The target was a bacterial nucleotidyltransferase domain-containing protein.

Target sequence: MMITQKQIEEIIDRISSHFKPSKIILFGSYGEGVPTPDSDLDLLVVVKDSDQPRYKRAREIRKLLWGIIDIPKDILVYTQEEIGEWKGVKEAFITSVLEKGKIVYEN

Starting nanobody binder, numbered sequentially along the chain: QLQLVESGGGLVQAGGSMRLSCAASGFDILLSMGWHRQAPGKQRELVAKIIFGRTYYDDSVKGRFTISRDNTKNTVYLQMNSLKVEDTAVYYCAAEELLVGGNELYWGQGTQVTVSS

Predicted complex (target, then binder):
């Protein structure tokens, strides 16, 4: 099942209203323009700071999006500092997301 | 066929107002639409853009320019108030599709805005 423009806009509005991120980046097959009906919705949410571990941040966003769409989602929530700190360890992945992803929200 | 059609440019006195329009056709899902400008001898620079209904402005135009979008017509507008001579440039409409690979902008032909003192 392919996601619609209206669904993407609603997801971005919901996340941005609650968490006020600095960026939301669509990556993976949707971000690269080659989605299939079984593609996940892959989102990187960049926040200024957080006192929660990443898995809890992602869980909060998944709870926020409950019931909006019925497609698989891969949600990553990083702080600006973590982007810098983790660059060497996850260089190819994070670099790829930042280079090839589509910025769908920017504060 | 993808098209961006700009209108509304021309000559205006400093302190005056002008409205630019850009109509998009042939696009699937538009991620963003916006305006860039290029003054003589300078690089093209972002003026304002809309990403999914959210507006972004260059600091030099905040409070003077307003970007808006009519989704029923796939048209973006730039309302320019309190114009200054330094706003003189060719203004280009730009658009980006969501589900097309790469981060390339599609460009209009440009419309000249000239602000006289």
């Amino acid at each position: 099942m392919m996601i619609t423009q209206k669904q993407i806009e609603e997801i971005i509005d919901r996340i941005s209203s609650h968490f006020k991120p600095s960026k939301i980046i669509l990556f993976g097959s949707y971000g690269e323009g080659v989605p299939t009906p079984d593609s996940d919705l892959d989102l990187l949410v960049v926040v200024k700071d957080s006192d929660q571990p990443r898995y809890k941040r992602a869980r909060e966003i998944r709870k926020l999006l409950w019931g909006i769409i019925d497609i698989p989602k891969d949600i990553l929530v990083y702080t600006q500092e973590e982007i810098g700190e983790w660059k060497g360890v996850k260089e190819a992945f994070i670099t790829s997301v930042l280079e090839k992803g589509k910025i769908v929200y920017e504060n | 066929q993808l098209q961006l059609v700009e209108s509304g440019g021309g000559l205006v006195q400093a302190g005056g107002s002008m409205r630019l329009s850009c109509a998009a056709s042939g696009f699937d899902i538009l991620l963003s639409m916006g305006w860039h400008r290029q003054a003589p001898g300078k690089q093209r620079e972002l003026v304002a853009k809309i990403i999914f209904g959210r507006t972004y402005y260059d600091d030099s135009v905040k409070g003077r320019f307003t970007i808006s979008r009519d989704n029923t017509k796939n048209t973006v507008y730039l309302q320019m108030n309190s114009l200054k001579v330094e706003d003189t440039a060719v203004y280009y409409c730009a658009a980006e599709e969501l589900l097309v690979g790469g981060n390339e902008l599609y460009w209009g032909q440009g419309t000249q805005v000239t602000v006289s003192s």

All structures and outcomes here were computed predictions, and none was confirmed by experiment.

In round 1, the binder with L30G and V100P was predicted to underperform the running best, then the starting design. Binder Leu30 in CDR1 had only grazed target Gln5, while Val100 in CDR3 had made a backbone hydrogen bond to target Lys102. The variant could not be placed reliably, so its contacts were unknown. Glycine loosens a backbone and proline restricts it, and either might have disturbed its loop.

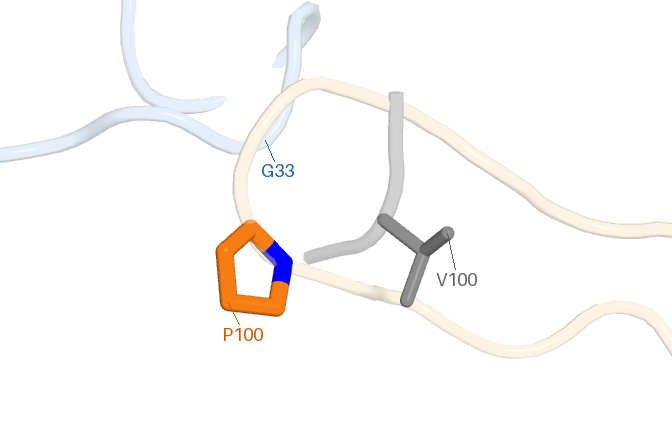
V100P overlaid on the earlier pose near target Gly33, with the old side chain gray, the new one orange and the target blue. Each close-up shows one of several predicted models, with close polar atoms joined by dashes; a bond that most other predictions lack is treated as absent in the text.

Round 2 introduced I51R, and the predicted effect was unfavorable for binding. Binder Ile51 in CDR2 had rested against target Val104, a match of two hydrophobic side chains. No dependable pose emerged with arginine, whose long, charged side chain may have been a poor substitute in this setting.

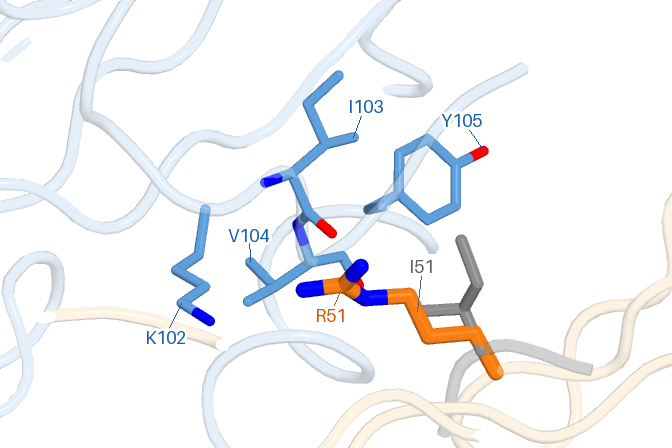
I51R overlaid on the earlier pose, beside target Lys102 through Tyr105.

With V100S and N103Y in round 3, the modelled complex weakened. In the binder's CDR3, Val100 had bonded to target Lys102 through its backbone, and Asn103 had brushed target Glu99 through Lys102. Serine could in principle keep a backbone bond, and tyrosine added bulk nearby, but the variant's pose was too uncertain to explain the loss.

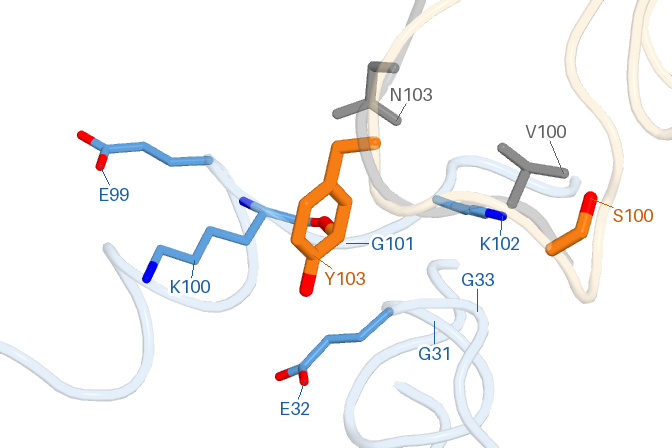
V100S and N103Y with target Gly31 through Gly33 and Glu99 through Lys102.

In round 4, the binder with F52Y and R54K fell short of the running best in predicted binding. In CDR2, Phe52 had lain against target Ile8, Glu9 and Val104, while binder Arg54 had hydrogen-bonded to target Ser16 and leaned on Tyr105. Both mutations were chemically conservative, yet no clear binding mode remained, and their effects could not be separated.

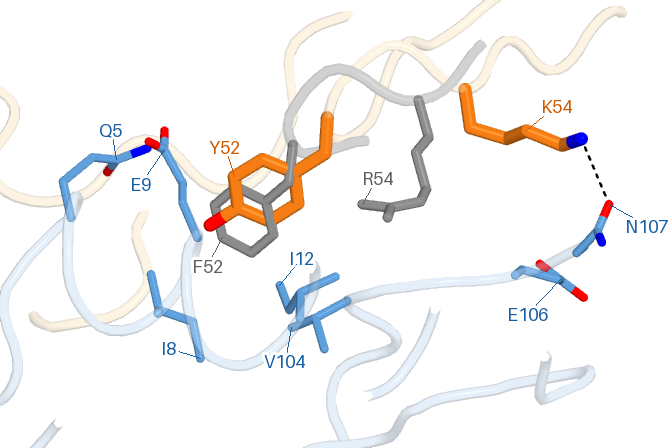
F52Y and R54K among target residues including Ile8, Glu9, Val104 and Glu106.

Round 5 brought Y56M, with a computed effect unfavorable for binding. Binder Tyr56 in CDR2 had sat against target Glu106 and hydrogen-bonded to its backbone. Methionine has neither the ring nor the hydroxyl, a plausible cost, though its own position could not be established.

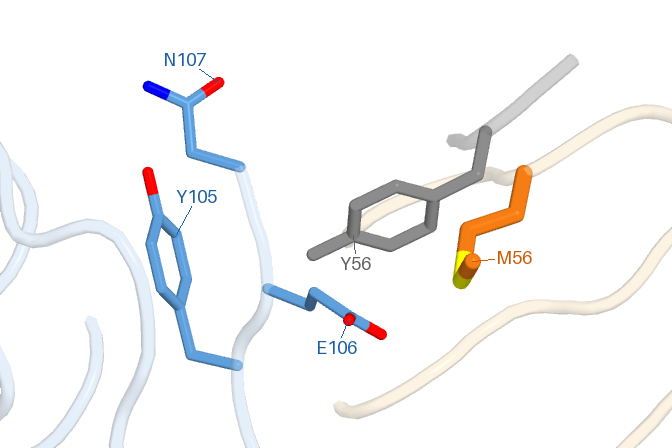
Y56M beside target Tyr105, Glu106 and Asn107.

Owing to L99K in round 6, the complex was predicted to weaken. Binder Leu99 in CDR3 had nestled against target Tyr30. The lysine variant gave no trustworthy pose, but a flexible, charged side chain probably suited this patch less well than a compact hydrophobic one.

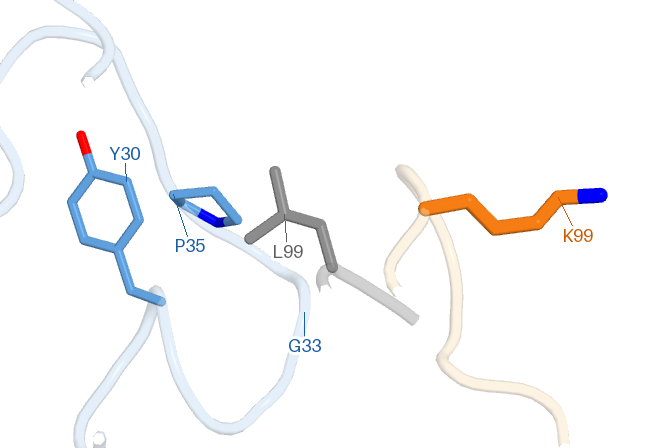
L99K overlaid on the earlier pose, near target Tyr30, Gly33 and Pro35.

In round 7, the binder with L31W and L99V was expected to bind less well than the running best. Binder Leu31 in CDR1 had contacted target Lys102 and Val104, and binder Leu99 had met target Tyr30. Tryptophan may have been too large, or valine too short, but no reliable structure was available to decide.

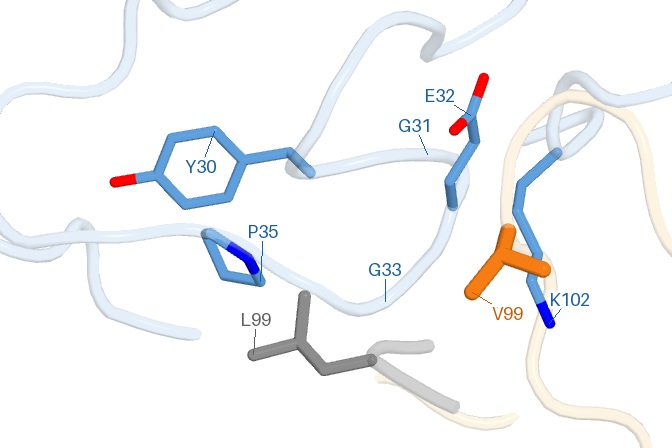
L99V overlaid on the earlier pose, near target Tyr30 through Gly33, Pro35 and Lys102.

Round 8 paired K49Q with I51Y, and the modelled effect on binding was unfavorable. In the binder's CDR2, Lys49 had lightly touched target Glu106, and Ile51 had covered target Val104. Removing a positive charge near a glutamate or forcing in a ring could each have hurt, although the new contacts were unresolved. The starting design remained the running best.

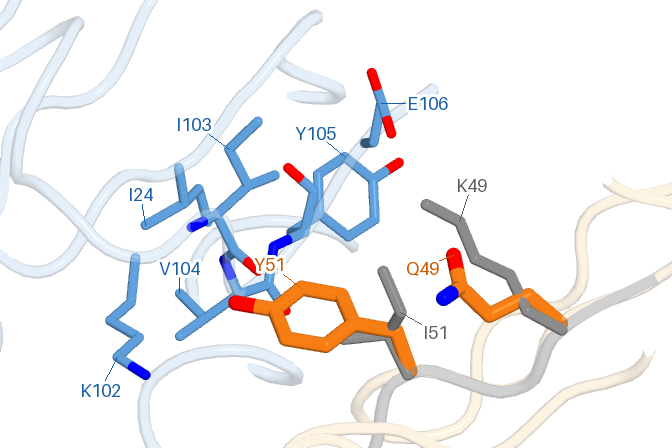
K49Q and I51Y overlaid on the earlier pose, with target Ile24 and Lys102 through Glu106.

With D28Y and I51R in round 9, the predicted complex strengthened greatly, and both mutations were carried forward. Binder Asp28 in CDR1 had lacked a steady partner, whereas Tyr28 lay against target Met2 and hydrogen-bonded to the backbone of Ile3. Binder Arg51 traded isoleucine's contact with target Val104 for a hydrogen bond to the backbone of Ile103. Elsewhere, binder Ile29 gained contacts with target Ile3, Thr4 and Ile8, while binder Arg54 lost its bond to target Ser16 and binder Tyr56 let go of target Glu106.

Because I51R alone had hurt the same parent, adding D28Y made the difference, probably by anchoring CDR1 on the target's N-terminal segment. Whether arginine helped once that tyrosine was present remained untested.

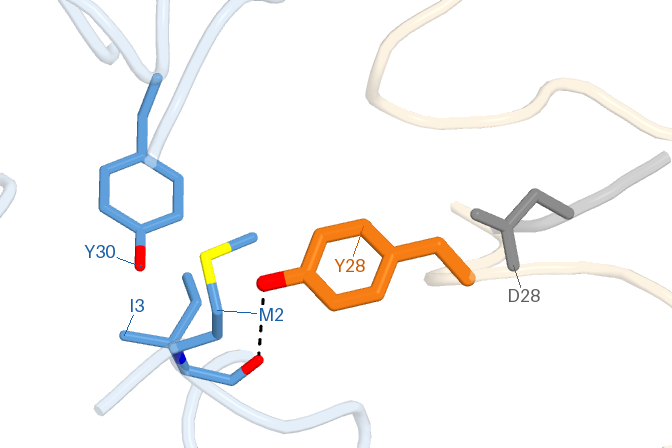
D28Y beside target Met2, Ile3 and Tyr30.

In round 10, the binder with Y28N and L31E was predicted to underperform the running best by a wide margin. Asparagine removed the ring that had met target Met2, along with the hydroxyl, while glutamate put a charge where binder Leu31 had contacted target Lys102 and Val104. The variant had no credible pose, but lost hydrophobic packing was a likely cause. A nearby target lysine was evidently no guarantee that a design with an added acid would benefit.

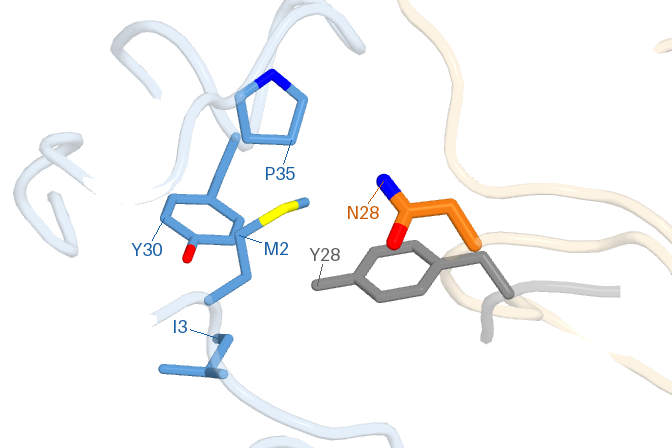
Y28N with target Met2, Ile3, Tyr30 and Pro35.

Round 11 introduced I29L and L31I, and the computed effect was strongly unfavorable for binding. Binder Ile29 had fitted against target Ile3, Thr4, Gln5 and Ile8, and binder Leu31 against target Lys102 and Val104. The swaps preserved size and hydrophobicity and only moved side-chain branches, yet the binder could no longer be placed with confidence. This suggested that exact shape mattered at one or both positions.

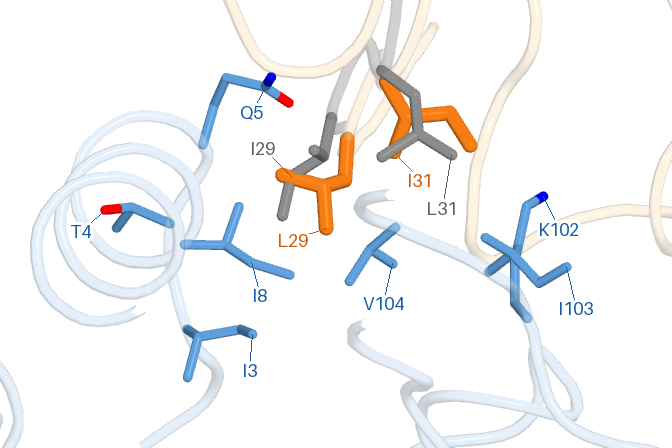
I29L and L31I with target Ile3 through Gln5, Ile8 and Lys102 through Val104.

Owing to L30G and Y56D in round 12, the modelled complex weakened sharply. Binder Leu30 had by then formed a backbone hydrogen bond to target Gln5, while binder Tyr56 had no stable contact. Neither side chain had an obvious binding role and the new pose was uncertain, so contacts did not explain the drop. Glycine may have made CDR1 too flexible, which would also fit round 1.

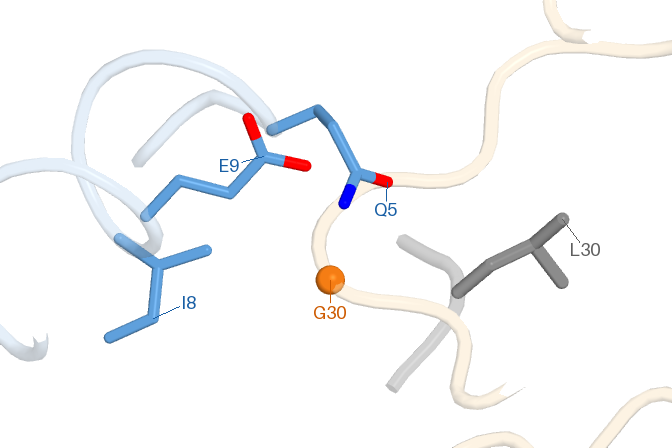
L30G overlaid on the earlier pose, near target Gln5, Ile8 and Glu9.

In round 13, the binder with R54G was predicted to outbind the running best, and the mutation was kept. Binder Arg54 had been only skimming target Tyr105, Glu106 and Asn107, and Gly54 stayed in faint contact with Glu106. The gain appeared nearby, where binder Phe52 formed a backbone-to-backbone hydrogen bond with target Glu106. Shedding a long, little-used side chain, or gaining glycine's freedom, may have let CDR2 settle against the target strand.

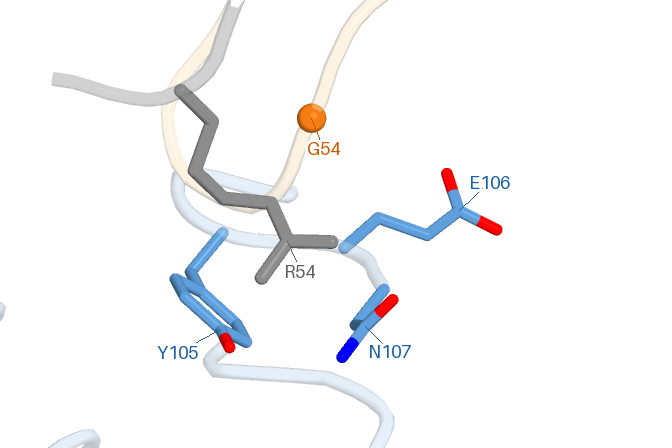
R54G beside target Tyr105, Glu106 and Asn107.

Round 14 combined F52Y and Y56E, with a predicted effect favorable for binding, and both joined the running best. Binder Tyr52 retained phenylalanine's packing against target Glu9, Ile12, Val104 and Tyr105 and its backbone bond with Glu106. It added hydrogen bonds to Gln5 and Glu9 on the target helix, as a hydroxyl is well suited to do. Binder Tyr56 had grazed target Glu106, whereas Glu56 had no lasting contact, and binder Arg51 gained a bond to the backbone of target Glu106.

The contacts pointed toward Tyr52, but the two mutations were not isolated. F52Y had also been part of the losing pair in round 4, so any benefit may have depended on the surrounding sequence.

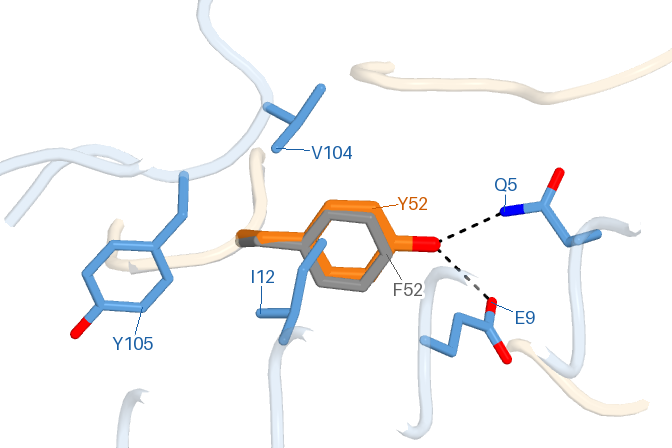
F52Y with target Gln5, Glu9, Ile12, Val104 and Tyr105.

With L98I and L99N in round 15, the computed complex weakened. In the binder's CDR3, Ile98 kept leucine's contact with target Leu26 but exchanged Lys102 for Tyr30. Binder Asn99 scarcely reached target Gly33 and Pro35, against which Leu99 had packed. Binder Glu96 also lost its packing against target Lys102, and binder Arg51 shifted its hydrogen bond from the backbone of target Glu106 to that of Ile103, packing there too. Poorer nonpolar coverage of the target loop and Lys102 was a reasonable explanation.

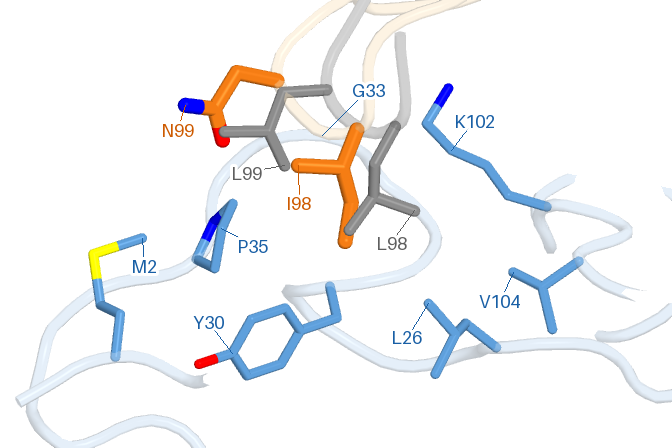
L98I and L99N among target residues including Leu26, Tyr30, Gly33, Pro35 and Lys102.

In round 16, the binder with L30R and Y52R fell far below the running best in predicted binding. Binder Leu30 had bonded to target Gln5 through its backbone, and binder Tyr52 had bridged the target's helix and strand. No convincing pose was found. Arginine might have seemed a partner for target Glu9, but probably could not replace the ring's packing, and L30R may have contributed as well.

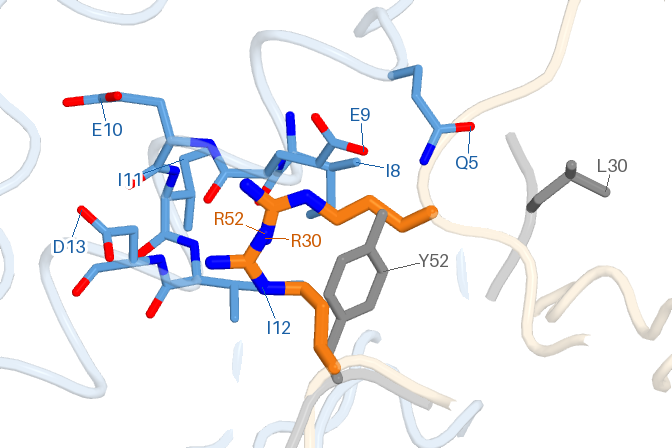
L30R and Y52R overlaid on the earlier pose, near target Gln5 and Ile8 through Asp13.

The best design overall came from round 14. It carried D28Y, I51R, F52Y, R54G and Y56E, had a confidently modelled interface, and was predicted to bind far better than the starting nanobody.

Final sequence: QLQLVESGGGLVQAGGSMRLSCAASGFYILLSMGWHRQAPGKQRELVAKIRYGGTEYDDSVKGRFTISRDNTKNTVYLQMNSLKVEDTAVYYCAAEELLVGGNELYWGQGTQVTVSS

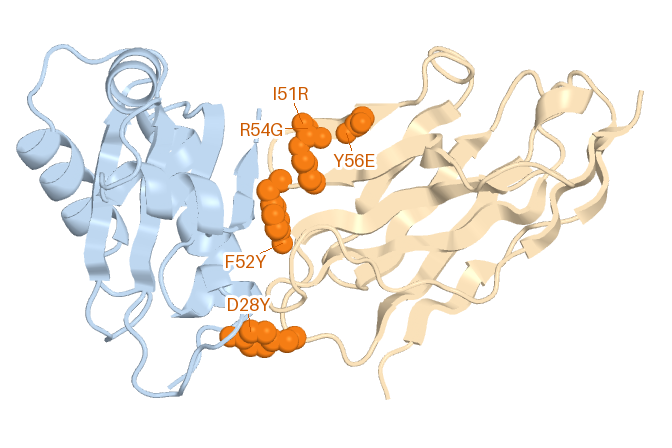
The whole final complex, with the target pale blue, the binder pale orange and the side chains that differ from the start as orange spheres.

The predictions favored a binder that held both the target's N-terminal region and its strand from Lys102 to Glu106. In CDR1, that meant tyrosine at 28 against target Met2 and Ile3, with hydrophobic side chains of the proper shape nearby: isoleucine at 29 and leucine at 31. Between them, binder Leu30 offered its backbone to target Gln5.

In CDR2, the favored design had an aromatic ring at 52 between helix and strand, with tyrosine also bonding to target Gln5 and Glu9. Glycine was preferred to arginine at binder position 54, and Arg51 bonded to the target backbone, though it succeeded only alongside Tyr28. In CDR3, leucines at 98 and 99 covered target Leu26 and the loop around Pro35. Target Lys102 was held by a salt bridge from binder Glu96 and backbone hydrogen bonds from binder Val100 and Gly102.

The predictions disfavored lysine at binder position 99 and, in the starting design, methionine at 56. They also went against designs that removed the ring at 28 or 52, reshaped the hydrophobic residues at 29, 31, 98 or 99, or replaced Leu30 or Val100. Those changes came in pairs, so they warranted caution without settling the blame on any single mutation.